The target is an HPF/RaiA family ribosome-associated protein from a Planctomycetota bacterium, possibly a single domain of it.

Target sequence: MQENTMDIRIITRHLERTQELVDLATRRAGFAFARFDALVRGLEIRLDDTNGPRGGQGIACLARVHLANGGSMLVEASASSPEEGIARSISRLSGRVRRLATRRHEH

Starting binder sequence: NEREIVFPVDGDPKREEVKELIRKIRDFLLKIADIEDVELVERLLLEAERKYEDEAKSLGYSEVDMVLYDGEINVDLPKR

Backbone model:
């Protein structure tokens, strides 16, 4: 309930875009960005299975947060599963949003 | 023309290895500060983060954080 103003999009290549992945991303983004409603407008996560079932860090994850003042943040992560990629990228983005919000307050 | 580089460093980094890391990052960012193509700058910032990540972690930082916001390149080295 804390993130209902945020647009979340999941885009996949070489793997199925399941409702479970969308629900996971929505829940994690909701927790991560809840207190930044004024700054965060949207989240886009692109997942690509570059190695298939051969294992390792074969999921490429590119995540972008769209910010209210025309800015954006972009992170990349490699992961062994789409769930891990979503979690890693949201965690990195949330830390960056927090630090940016702190700087804006000081200026 | 050139984007401003905002790179606040908490305190005064007296360690020579940290000063050198900061100088390397600033030198890289100055080379791309006049690039107008936003998407190209975003990709170059991702590459720079990857390039300096291991060195930053060895010096006690959790990541290299580079953000293009409001026409500026914002850099942070958050501690663990």
């Amino acid at each position: 309930m804390q993130e209902n103003t945020m647009d979340i999009r999941i885009i996949t290549r070489h793997l199925e875009r399941t409702q479970e992945l969308v629900d996971l991303a929505t829940r994690r983004a909701g927790f991560a960005f809840a207190r930044f409603d004024a700054l965060v407008r949207g989240l886009e996560i692109r997942l690509d299975d570059t190695n298939g079932p051969r294992g390792g860090q074969g999921i490429a994850c590119l995540a972008r947060v769209h910010l209210a003042n025309g800015g954006s943040m972009l992170v990349e992560a490699s992961a062994s599963s789409p769930e891990e990629g979503i979690a890693r990228s949201i965690s990195r983005l949330s830390g960056r949003v927090r630090r940016l919000a702190t700087r804006r307050h000081e200026h | 023309n050139e984007r401003e580089i905002v790179f606040p460093v908490d305190g005064d980094p007296k360690r020579e290895e940290v000063k050198e890391l900061i100088r390397k990052i600033r030198d890289f960012l100055l080379k791309i500060a006049d690039i107008e193509d936003v998407e190209l700058v975003e990709r170059l910032l991702l590459e720079a983060e990857r390039k300096y990540e291991d060195e930053a972690k060895s010096l006690g930082y959790s990541e290299v954080d580079m953000v293009l916001y409001d026409g500026e390149i914002n850099v942070d080295l958050p501690k663990r």

Nothing here was tested in the laboratory: the structures and every effect on binding are a model's predictions.

## Trial 1: Pro8Gly and Glu63Asn

The first trial makes two replacements in the binder. Pro8, on the first strand, becomes Gly, and Glu63, in a loop, becomes Asn. The model cannot settle on how the starting design sits against the target, so neither old residue can be assigned a contact.

Pro8Gly with Glu63Asn in the binder is expected to lower affinity for the target. The starting design remains the best design so far.

The variant's placement is just as uncertain, so contacts cannot explain the result. Asn does remove a negative charge and Gly adds backbone flexibility, but which of these matters, if either, stays open.

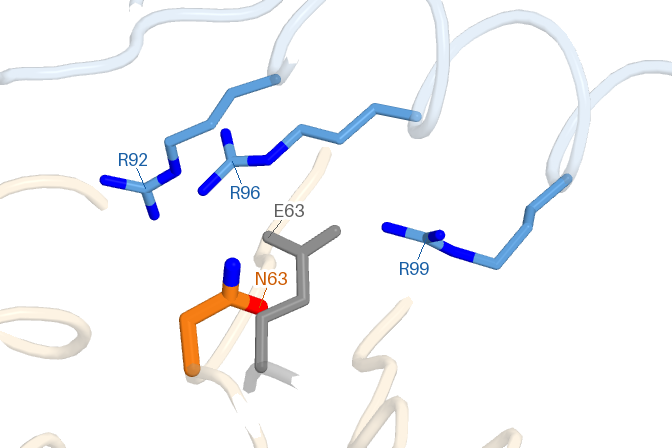
Close-up of Glu63Asn, with the old side chain in gray, the new one in orange and the target's Arg92, Arg96 and Arg99 in blue. The close-ups each come from a single predicted structure, whose polar contacts are dashed; a bond that most other predictions lack is treated as absent in the text.

## Trial 2: Asn74Tyr and Asp76Phe

Both replacements fall on the binder's third strand: Asn74 becomes Tyr and Asp76 becomes Phe. The trial builds on the starting design, so the old residues again have no contacts that can be read with confidence.

Introducing Asn74Tyr and Asp76Phe into the binder is predicted to increase its affinity for the target by a large margin. Both are carried forward.

The model now commits to a binding pose. Tyr74 rests against the target's Leu100, while Phe76 lies against the target's Arg99, Leu100 and Arg103. A likely reason is that aromatic rings suit this patch, since they can cover a leucine and also stack with arginine side chains. The pair was tried together, so the gain cannot be divided between them.

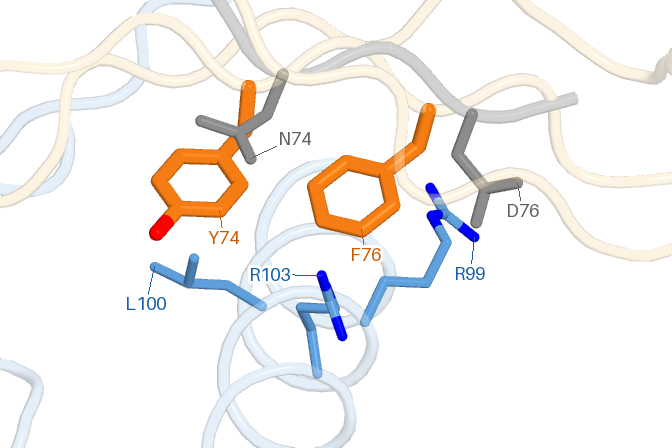
Close-up of Asp76Phe and Asn74Tyr beside the target's Arg99, Leu100 and Arg103.

## Trial 3: Glu42Phe and Glu49Leu

This trial turns to the binder's second helix, where Glu42 becomes Phe and Glu49 becomes Leu. In the best design so far, Glu42 lies against the target's Arg64, forms a salt bridge with it and hydrogen-bonds to the target's Ser72. Glu49 forms a salt bridge with the target's Arg96.

If Glu42Phe and Glu49Leu are applied to the binder, binding is predicted to go down sharply. The best design so far keeps both glutamates.

The model no longer finds a pose it trusts, so there are no new contacts to compare. The probable cause is charge: Phe and Leu are both neutral, and neither can answer an arginine as Glu does. The trial does not show which loss costs more.

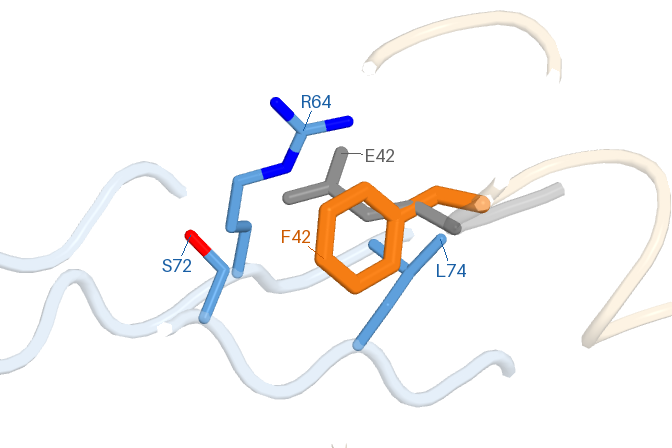
Close-up of Glu42Phe near the target's Arg64, Ser72 and Leu74.

## Trial 4: Pro78Gln

A single replacement changes Pro78, in a loop near the end of the binder, to Gln. Pro78 sits against the target's Arg99.

Variant Pro78Gln is predicted to behave as a compromised binder, and Pro78 is kept.

Gln78 still touches Arg99, so the direct contact survives. What disappears lies elsewhere: the binder's Glu63 no longer forms salt bridges with the target's Arg92 and Arg96. Losing those charge pairs may account for the drop, although the contacts do not show why a change at position 78 would cause it.

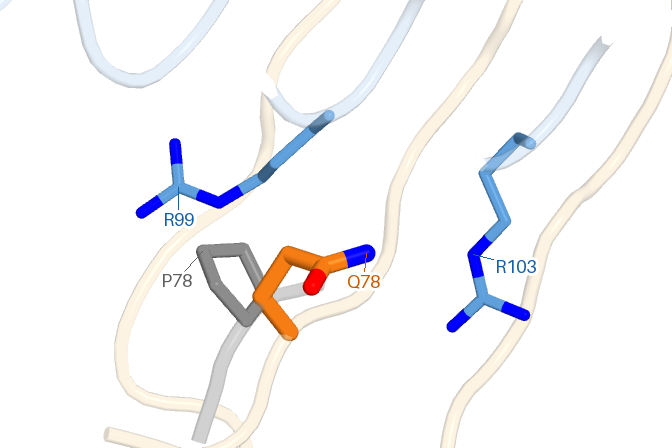
Close-up of Pro78Gln near the target's Arg99 and Arg103.

## Trial 5: Pro8Asp

Position 8, on the first strand, comes up again, this time alone and with Asp as the new residue. Pro8 rests against the target's Arg103.

Pro8Asp / the target: favorable, according to the model. The replacement is carried forward.

Asp8 now forms a salt bridge with Arg103. The inference is simple: a negative side chain offers this arginine an opposite charge, which proline cannot.

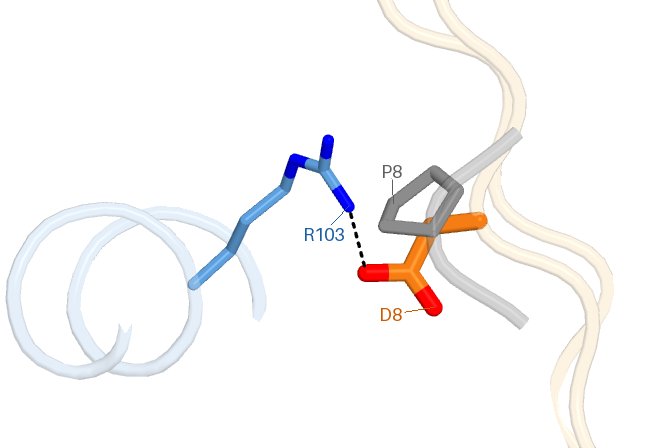
Close-up of Pro8Asp beside the target's Arg103.

## Trial 6: Asp65Trp and Val67Thr

Two residues on the binder's second strand change together: Asp65 becomes Trp and Val67 becomes Thr. Asp65 lies against the target's Arg96 and forms salt bridges with Arg96 and Arg99. Val67 touches the target's Met73.

The interaction between the target and the Asp65Trp, Val67Thr variant is predicted to suffer. The best design so far keeps Asp65 and Val67.

Trp65 covers the target's Met73, Arg96 and Arg99 but cannot form salt bridges. Thr67 keeps its touch on Met73 and adds a hydrogen bond to the backbone of Ser72. The binder's Asp8 and Asp10 each gain a salt bridge with Arg99, while Glu63 loses its salt bridges with Arg92 and Arg99, and Glu42 loses its packing against Arg64. Perhaps the added surface contact does not make up for the missing charge at position 65, though the two replacements cannot be separated.

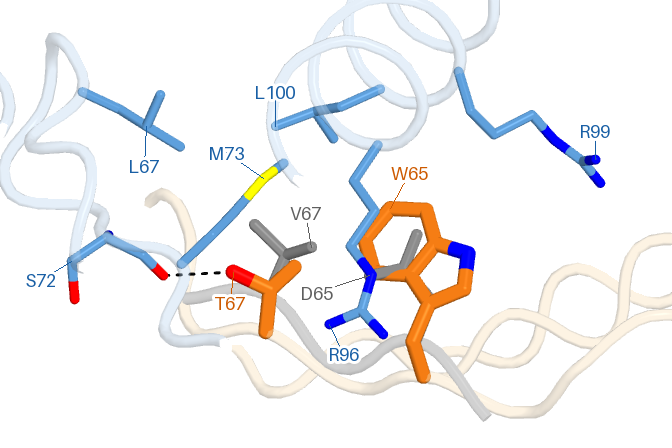
Close-up of Asp65Trp and Val67Thr near the target's Leu67, Ser72, Met73, Arg96, Arg99 and Leu100.

## Trial 7: Glu42Gln and Val64Glu

Glu42 on the second helix becomes Gln, and Val64, in a loop, becomes Glu. Glu42 still lies against the target's Arg64, with a salt bridge to it and a hydrogen bond to Ser72. Val64 contributes through its backbone, which hydrogen-bonds to the target's Arg96.

Glu42Gln with Val64Glu in the binder is expected to lower affinity for the target by a large margin. Neither replacement is kept.

The confident pose is lost, and the contacts with it. Gln is close to Glu in size and remains polar but carries no charge, so the loss of the salt bridge with Arg64 is a reasonable suspect. Val64Glu may share the blame.

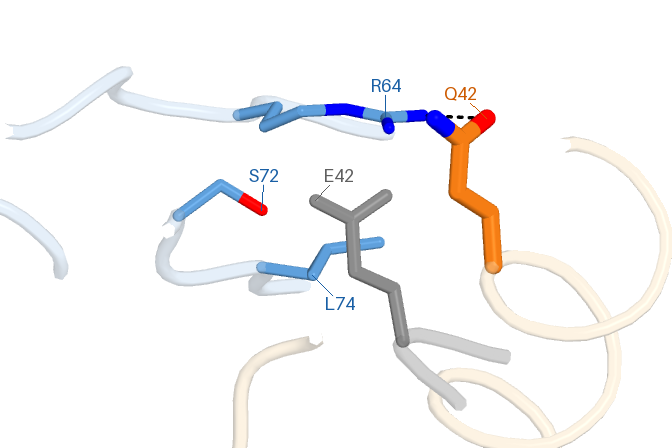
Close-up of Glu42Gln near the target's Arg64, Ser72 and Leu74.

## Trial 8: Glu53Arg

Glu53, on the second helix, becomes Arg, a full reversal of charge. Glu53 has no lasting contact with the target.

Introducing Glu53Arg into the binder is predicted to increase its affinity for the target, and Arg53 is carried forward.

Arg53 makes no lasting contact either. Elsewhere, the backbone of the binder's Met66 gains a hydrogen bond to the target's Arg96, while Glu63 loses its salt bridges with Arg92, Arg96 and Arg99. On balance these contacts do not explain the improvement, and charge alone would not suggest a positive residue against so basic a surface.

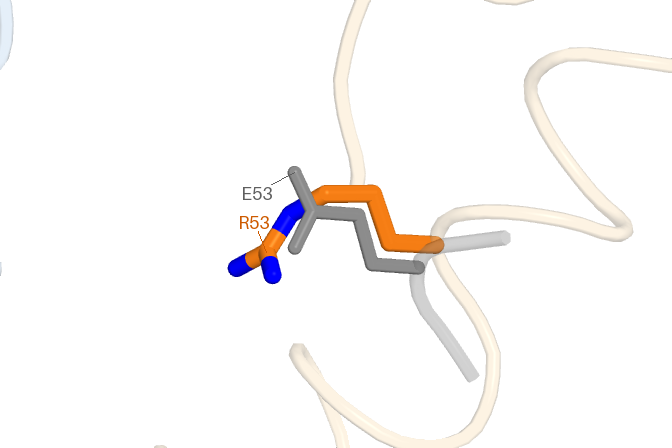
Close-up of Glu53Arg, with no target residue close enough to be drawn.

## Trial 9: Glu49Asp

Glu49, on the second helix, becomes Asp, which keeps the negative charge on a shorter side chain. Glu49 forms a salt bridge with the target's Arg96.

If Glu49Asp is applied to the binder, binding is predicted to go down. Glu49 stays.

Asp49 still pairs with Arg96. The binder's Glu63 even gains salt bridges with Arg96 and Arg99, and the backbone of Val64 gains a hydrogen bond to Arg96, while the one from Met66's backbone is lost. The contact list therefore does not explain the decline. The shorter reach of Asp may make for a less comfortable pairing, but that is only a possibility.

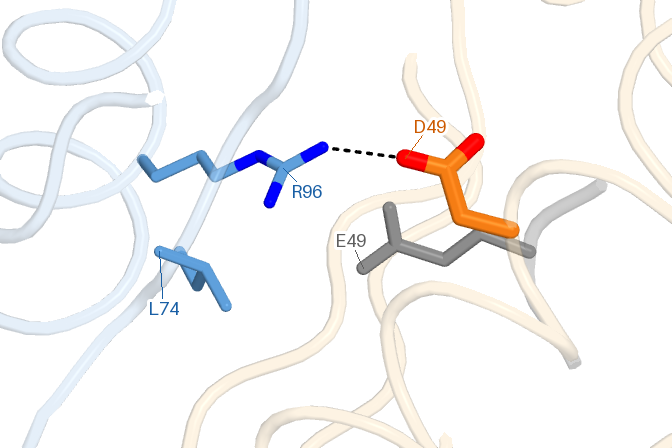
Close-up of Glu49Asp near the target's Leu74 and Arg96.

## Trial 10: Glu42Arg and Leu68Lys

Glu42 on the second helix becomes Arg, and Leu68 on the second strand becomes Lys. Glu42 touches the target's Arg64 and Leu74, forms a salt bridge with Arg64 and hydrogen-bonds to Ser72. Leu68 is joined to Ser72 by a hydrogen bond between the two backbones.

Variant Glu42Arg, Leu68Lys is predicted to behave as a badly compromised binder. Glu42 and Leu68 both remain.

No trustworthy pose is left to inspect. An arginine at position 42 would put like charge near the target's Arg64, which probably hurts. The part played by Lys68 cannot be told apart.

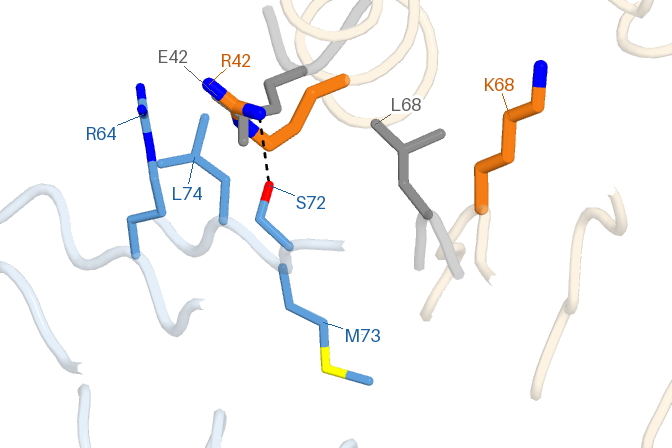
Close-up of Glu42Arg and Leu68Lys near the target's Arg64, Ser72, Met73 and Leu74.

## Trial 11: Pro13Glu

Pro13, in a loop, becomes Glu. It has no lasting contact with the target.

Pro13Glu / the target: about the same, as far as the model can tell. The best design so far keeps Pro13.

Glu13 makes no lasting contact either. That fits the flat result: a charge probably counts for little where it meets no partner.

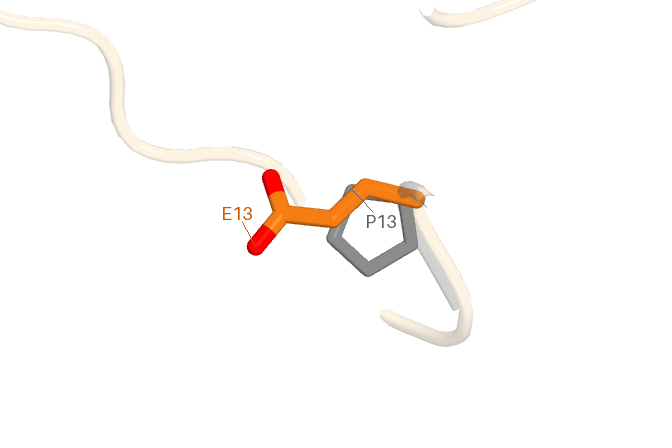
Close-up of Pro13Glu, with no target residue close enough to be drawn.

## Trial 12: Asp65Glu and Val67Phe

The second strand changes at two positions: Asp65 becomes Glu and Val67 becomes Phe. Asp65 lies against the target's Arg96 and forms salt bridges with Arg96 and Arg99, while Val67 touches Met73.

The interaction between the target and the Asp65Glu, Val67Phe variant is predicted to benefit. Both replacements are carried forward.

Glu65 still lies against Arg96 but keeps only the salt bridge with Arg99. Phe67 reaches both Met73 and Leu100 of the target. The binder's Asp70 gains a backbone-to-backbone hydrogen bond with the target's Asn69, while Met66 loses its backbone hydrogen bond to Arg96 and Tyr74 loses its contact with Leu100. The larger nonpolar surface of Phe67 is a plausible source of the gain, but the trial does not isolate it.

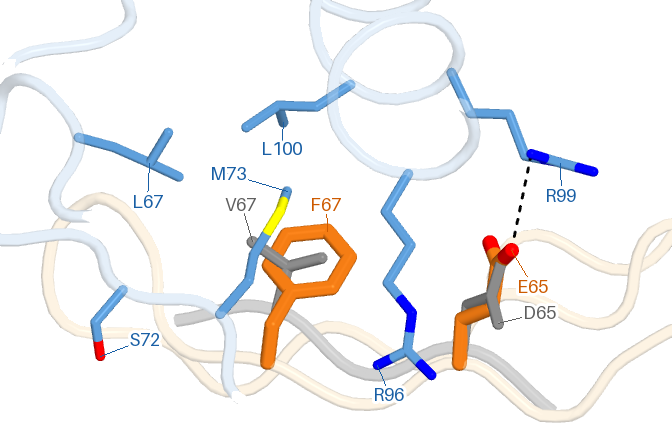
Close-up of Val67Phe and Asp65Glu near the target's Leu67, Ser72, Met73, Arg96, Arg99 and Leu100.

## Trial 13: Phe67Leu and Phe76Trp

Two aromatic residues change: Phe67 on the second strand becomes Leu, and Phe76 on the third becomes Trp. Phe67 touches the target's Met73 and Leu100, and Phe76 touches Arg99 and Leu100.

Phe67Leu with Phe76Trp in the binder is expected to lower affinity for the target substantially. Both phenylalanines stay.

The model loses its confident pose. Leu is smaller than Phe and has no ring, while Trp is bulkier, so a poorer fit at either position could be responsible.

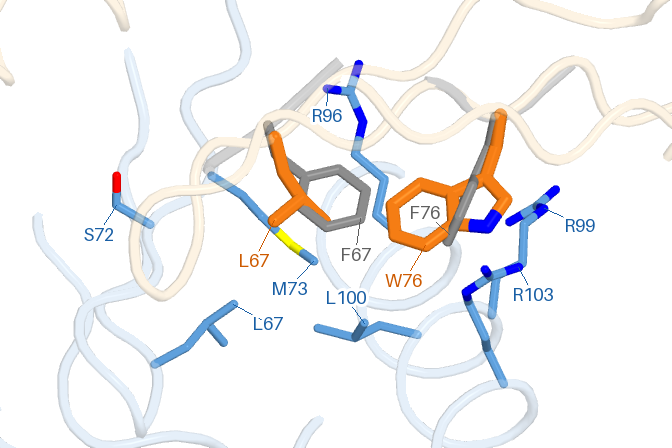
Close-up of Phe76Trp and Phe67Leu, with the variant laid onto the earlier design's pose, near the target's Leu67, Ser72, Met73, Arg96, Arg99, Leu100 and Arg103.

## Trial 14: Leu46Ala and Leu68Ile

Leu46 on the second helix becomes Ala, and Leu68 on the second strand becomes Ile. Leu46 lies against the target's Leu74, Val75 and Glu76. Leu68 shares its backbone hydrogen bond with Ser72.

Introducing Leu46Ala and Leu68Ile into the binder is predicted to decrease its affinity for the target by a large margin. Both leucines are kept.

Ala46 keeps only a faint touch on Leu74 and Glu76, while Ile68 retains the backbone hydrogen bond. The contacts therefore point toward the small alanine, which leaves much less nonpolar surface against the target, though Ile68 is not cleared.

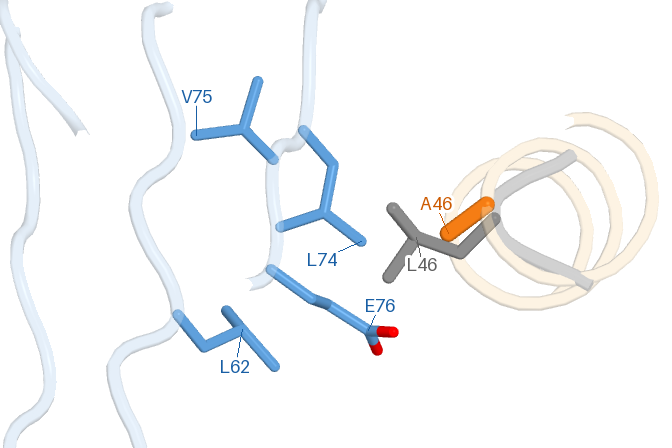
Close-up of Leu46Ala near the target's Leu62, Leu74, Val75 and Glu76.

## Trial 15: Asp8Ser and Pro78Met

Asp8 on the first strand becomes Ser, and Pro78 in the loop becomes Met. Asp8 forms a salt bridge with the target's Arg103, and Pro78 lies against Arg99.

If Asp8Ser and Pro78Met are applied to the binder, binding is predicted to go down by a large margin. Asp8 and Pro78 remain.

Ser8 has no lasting contact with the target, whereas Met78 still touches Arg99. The binder's Tyr74 also loses its contact with Arg103. The lost charge at position 8 is a likely contributor, since neutral Ser cannot form a salt bridge, but Met78 may matter too.

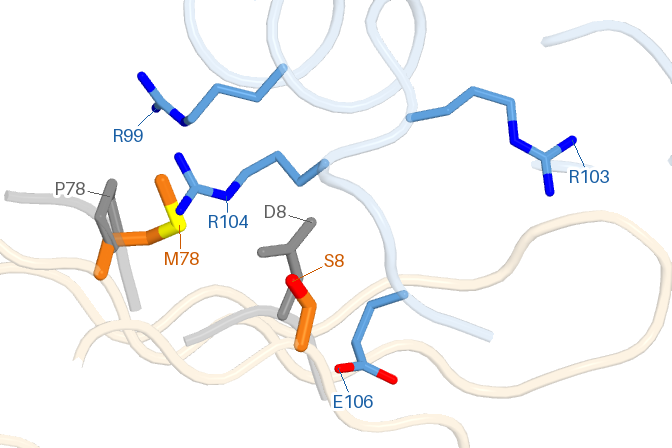
Close-up of Pro78Met and Asp8Ser near the target's Arg99, Arg103, Arg104 and Glu106.

## Trial 16: Glu65Trp

Glu65 on the second strand becomes Trp, with nothing else altered. Glu65 lies against the target's Arg96 and forms a salt bridge with Arg99.

Variant Glu65Trp is predicted to behave as a severely compromised binder. Glu65 is retained.

The model can no longer place the binder with confidence. Trp is aromatic and could cover an arginine, but it is bulky and has no charge to pair with one, which probably explains the loss.

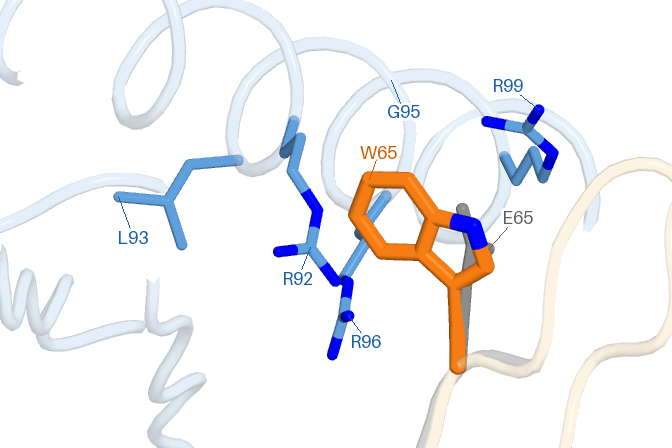
Close-up of Glu65Trp, with the variant laid onto the earlier design's pose, near the target's Arg92, Leu93, Gly95, Arg96 and Arg99.

## The final design

The overall best is the design from trial 12. It carries Pro8Asp, Glu53Arg, Asp65Glu, Val67Phe, Asn74Tyr and Asp76Phe, and is predicted to bind far better than the starting design, in a confident pose.

Final binder sequence: NEREIVFDVDGDPKREEVKELIRKIRDFLLKIADIEDVELVERLLLEAERKYRDEAKSLGYSEVEMFLYDGEIYVFLPKR

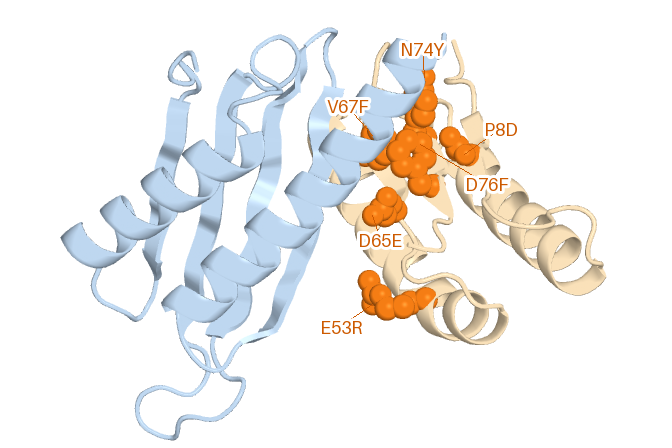
The whole final complex, with the target in pale blue, the binder in pale orange and the side chains that differ from the start shown as orange spheres.

## What this target wants from a binder

The predictions favor negative side chains where the binder meets the target's arginines. Position 42 calls for Glu opposite Arg64: Phe, Gln and Arg were all predicted to do far worse, though each came with a second replacement. Position 49 favors Glu over the shorter Asp, and position 8 favors Asp over Pro. Position 65 favors an acid, and Trp failed there even when tried alone.

Acid is not the answer everywhere. Around Leu100 and the neighboring arginines, the predictions favor aromatic residues: Tyr at 74 and Phe at 76, which arrived together. Phe at 67 also meets Met73, and its gain came alongside Glu65. Exchanging Phe76 for Trp and Phe67 for Leu together was costly.

Position 46 appears to need a nonpolar side chain larger than Ala, to cover Leu74 and Val75. Position 68 contributes a backbone hydrogen bond to Ser72, and Leu remains the safest choice there. Pro78 is best left alone, even though its replacements still touched Arg99.

Some positions teach caution. Arg53 is predicted to help for reasons the contacts do not reveal. The salt bridges of Glu63 came and went without tracking the outcome, so they are a poor guide on their own. Pro13 seems free to vary, at least to Glu.

For this target, then, the predictions favor keeping acids paired with arginines and aromatics over the Leu100 patch, and avoiding uncharged or positive replacements at position 42 and Trp at position 65.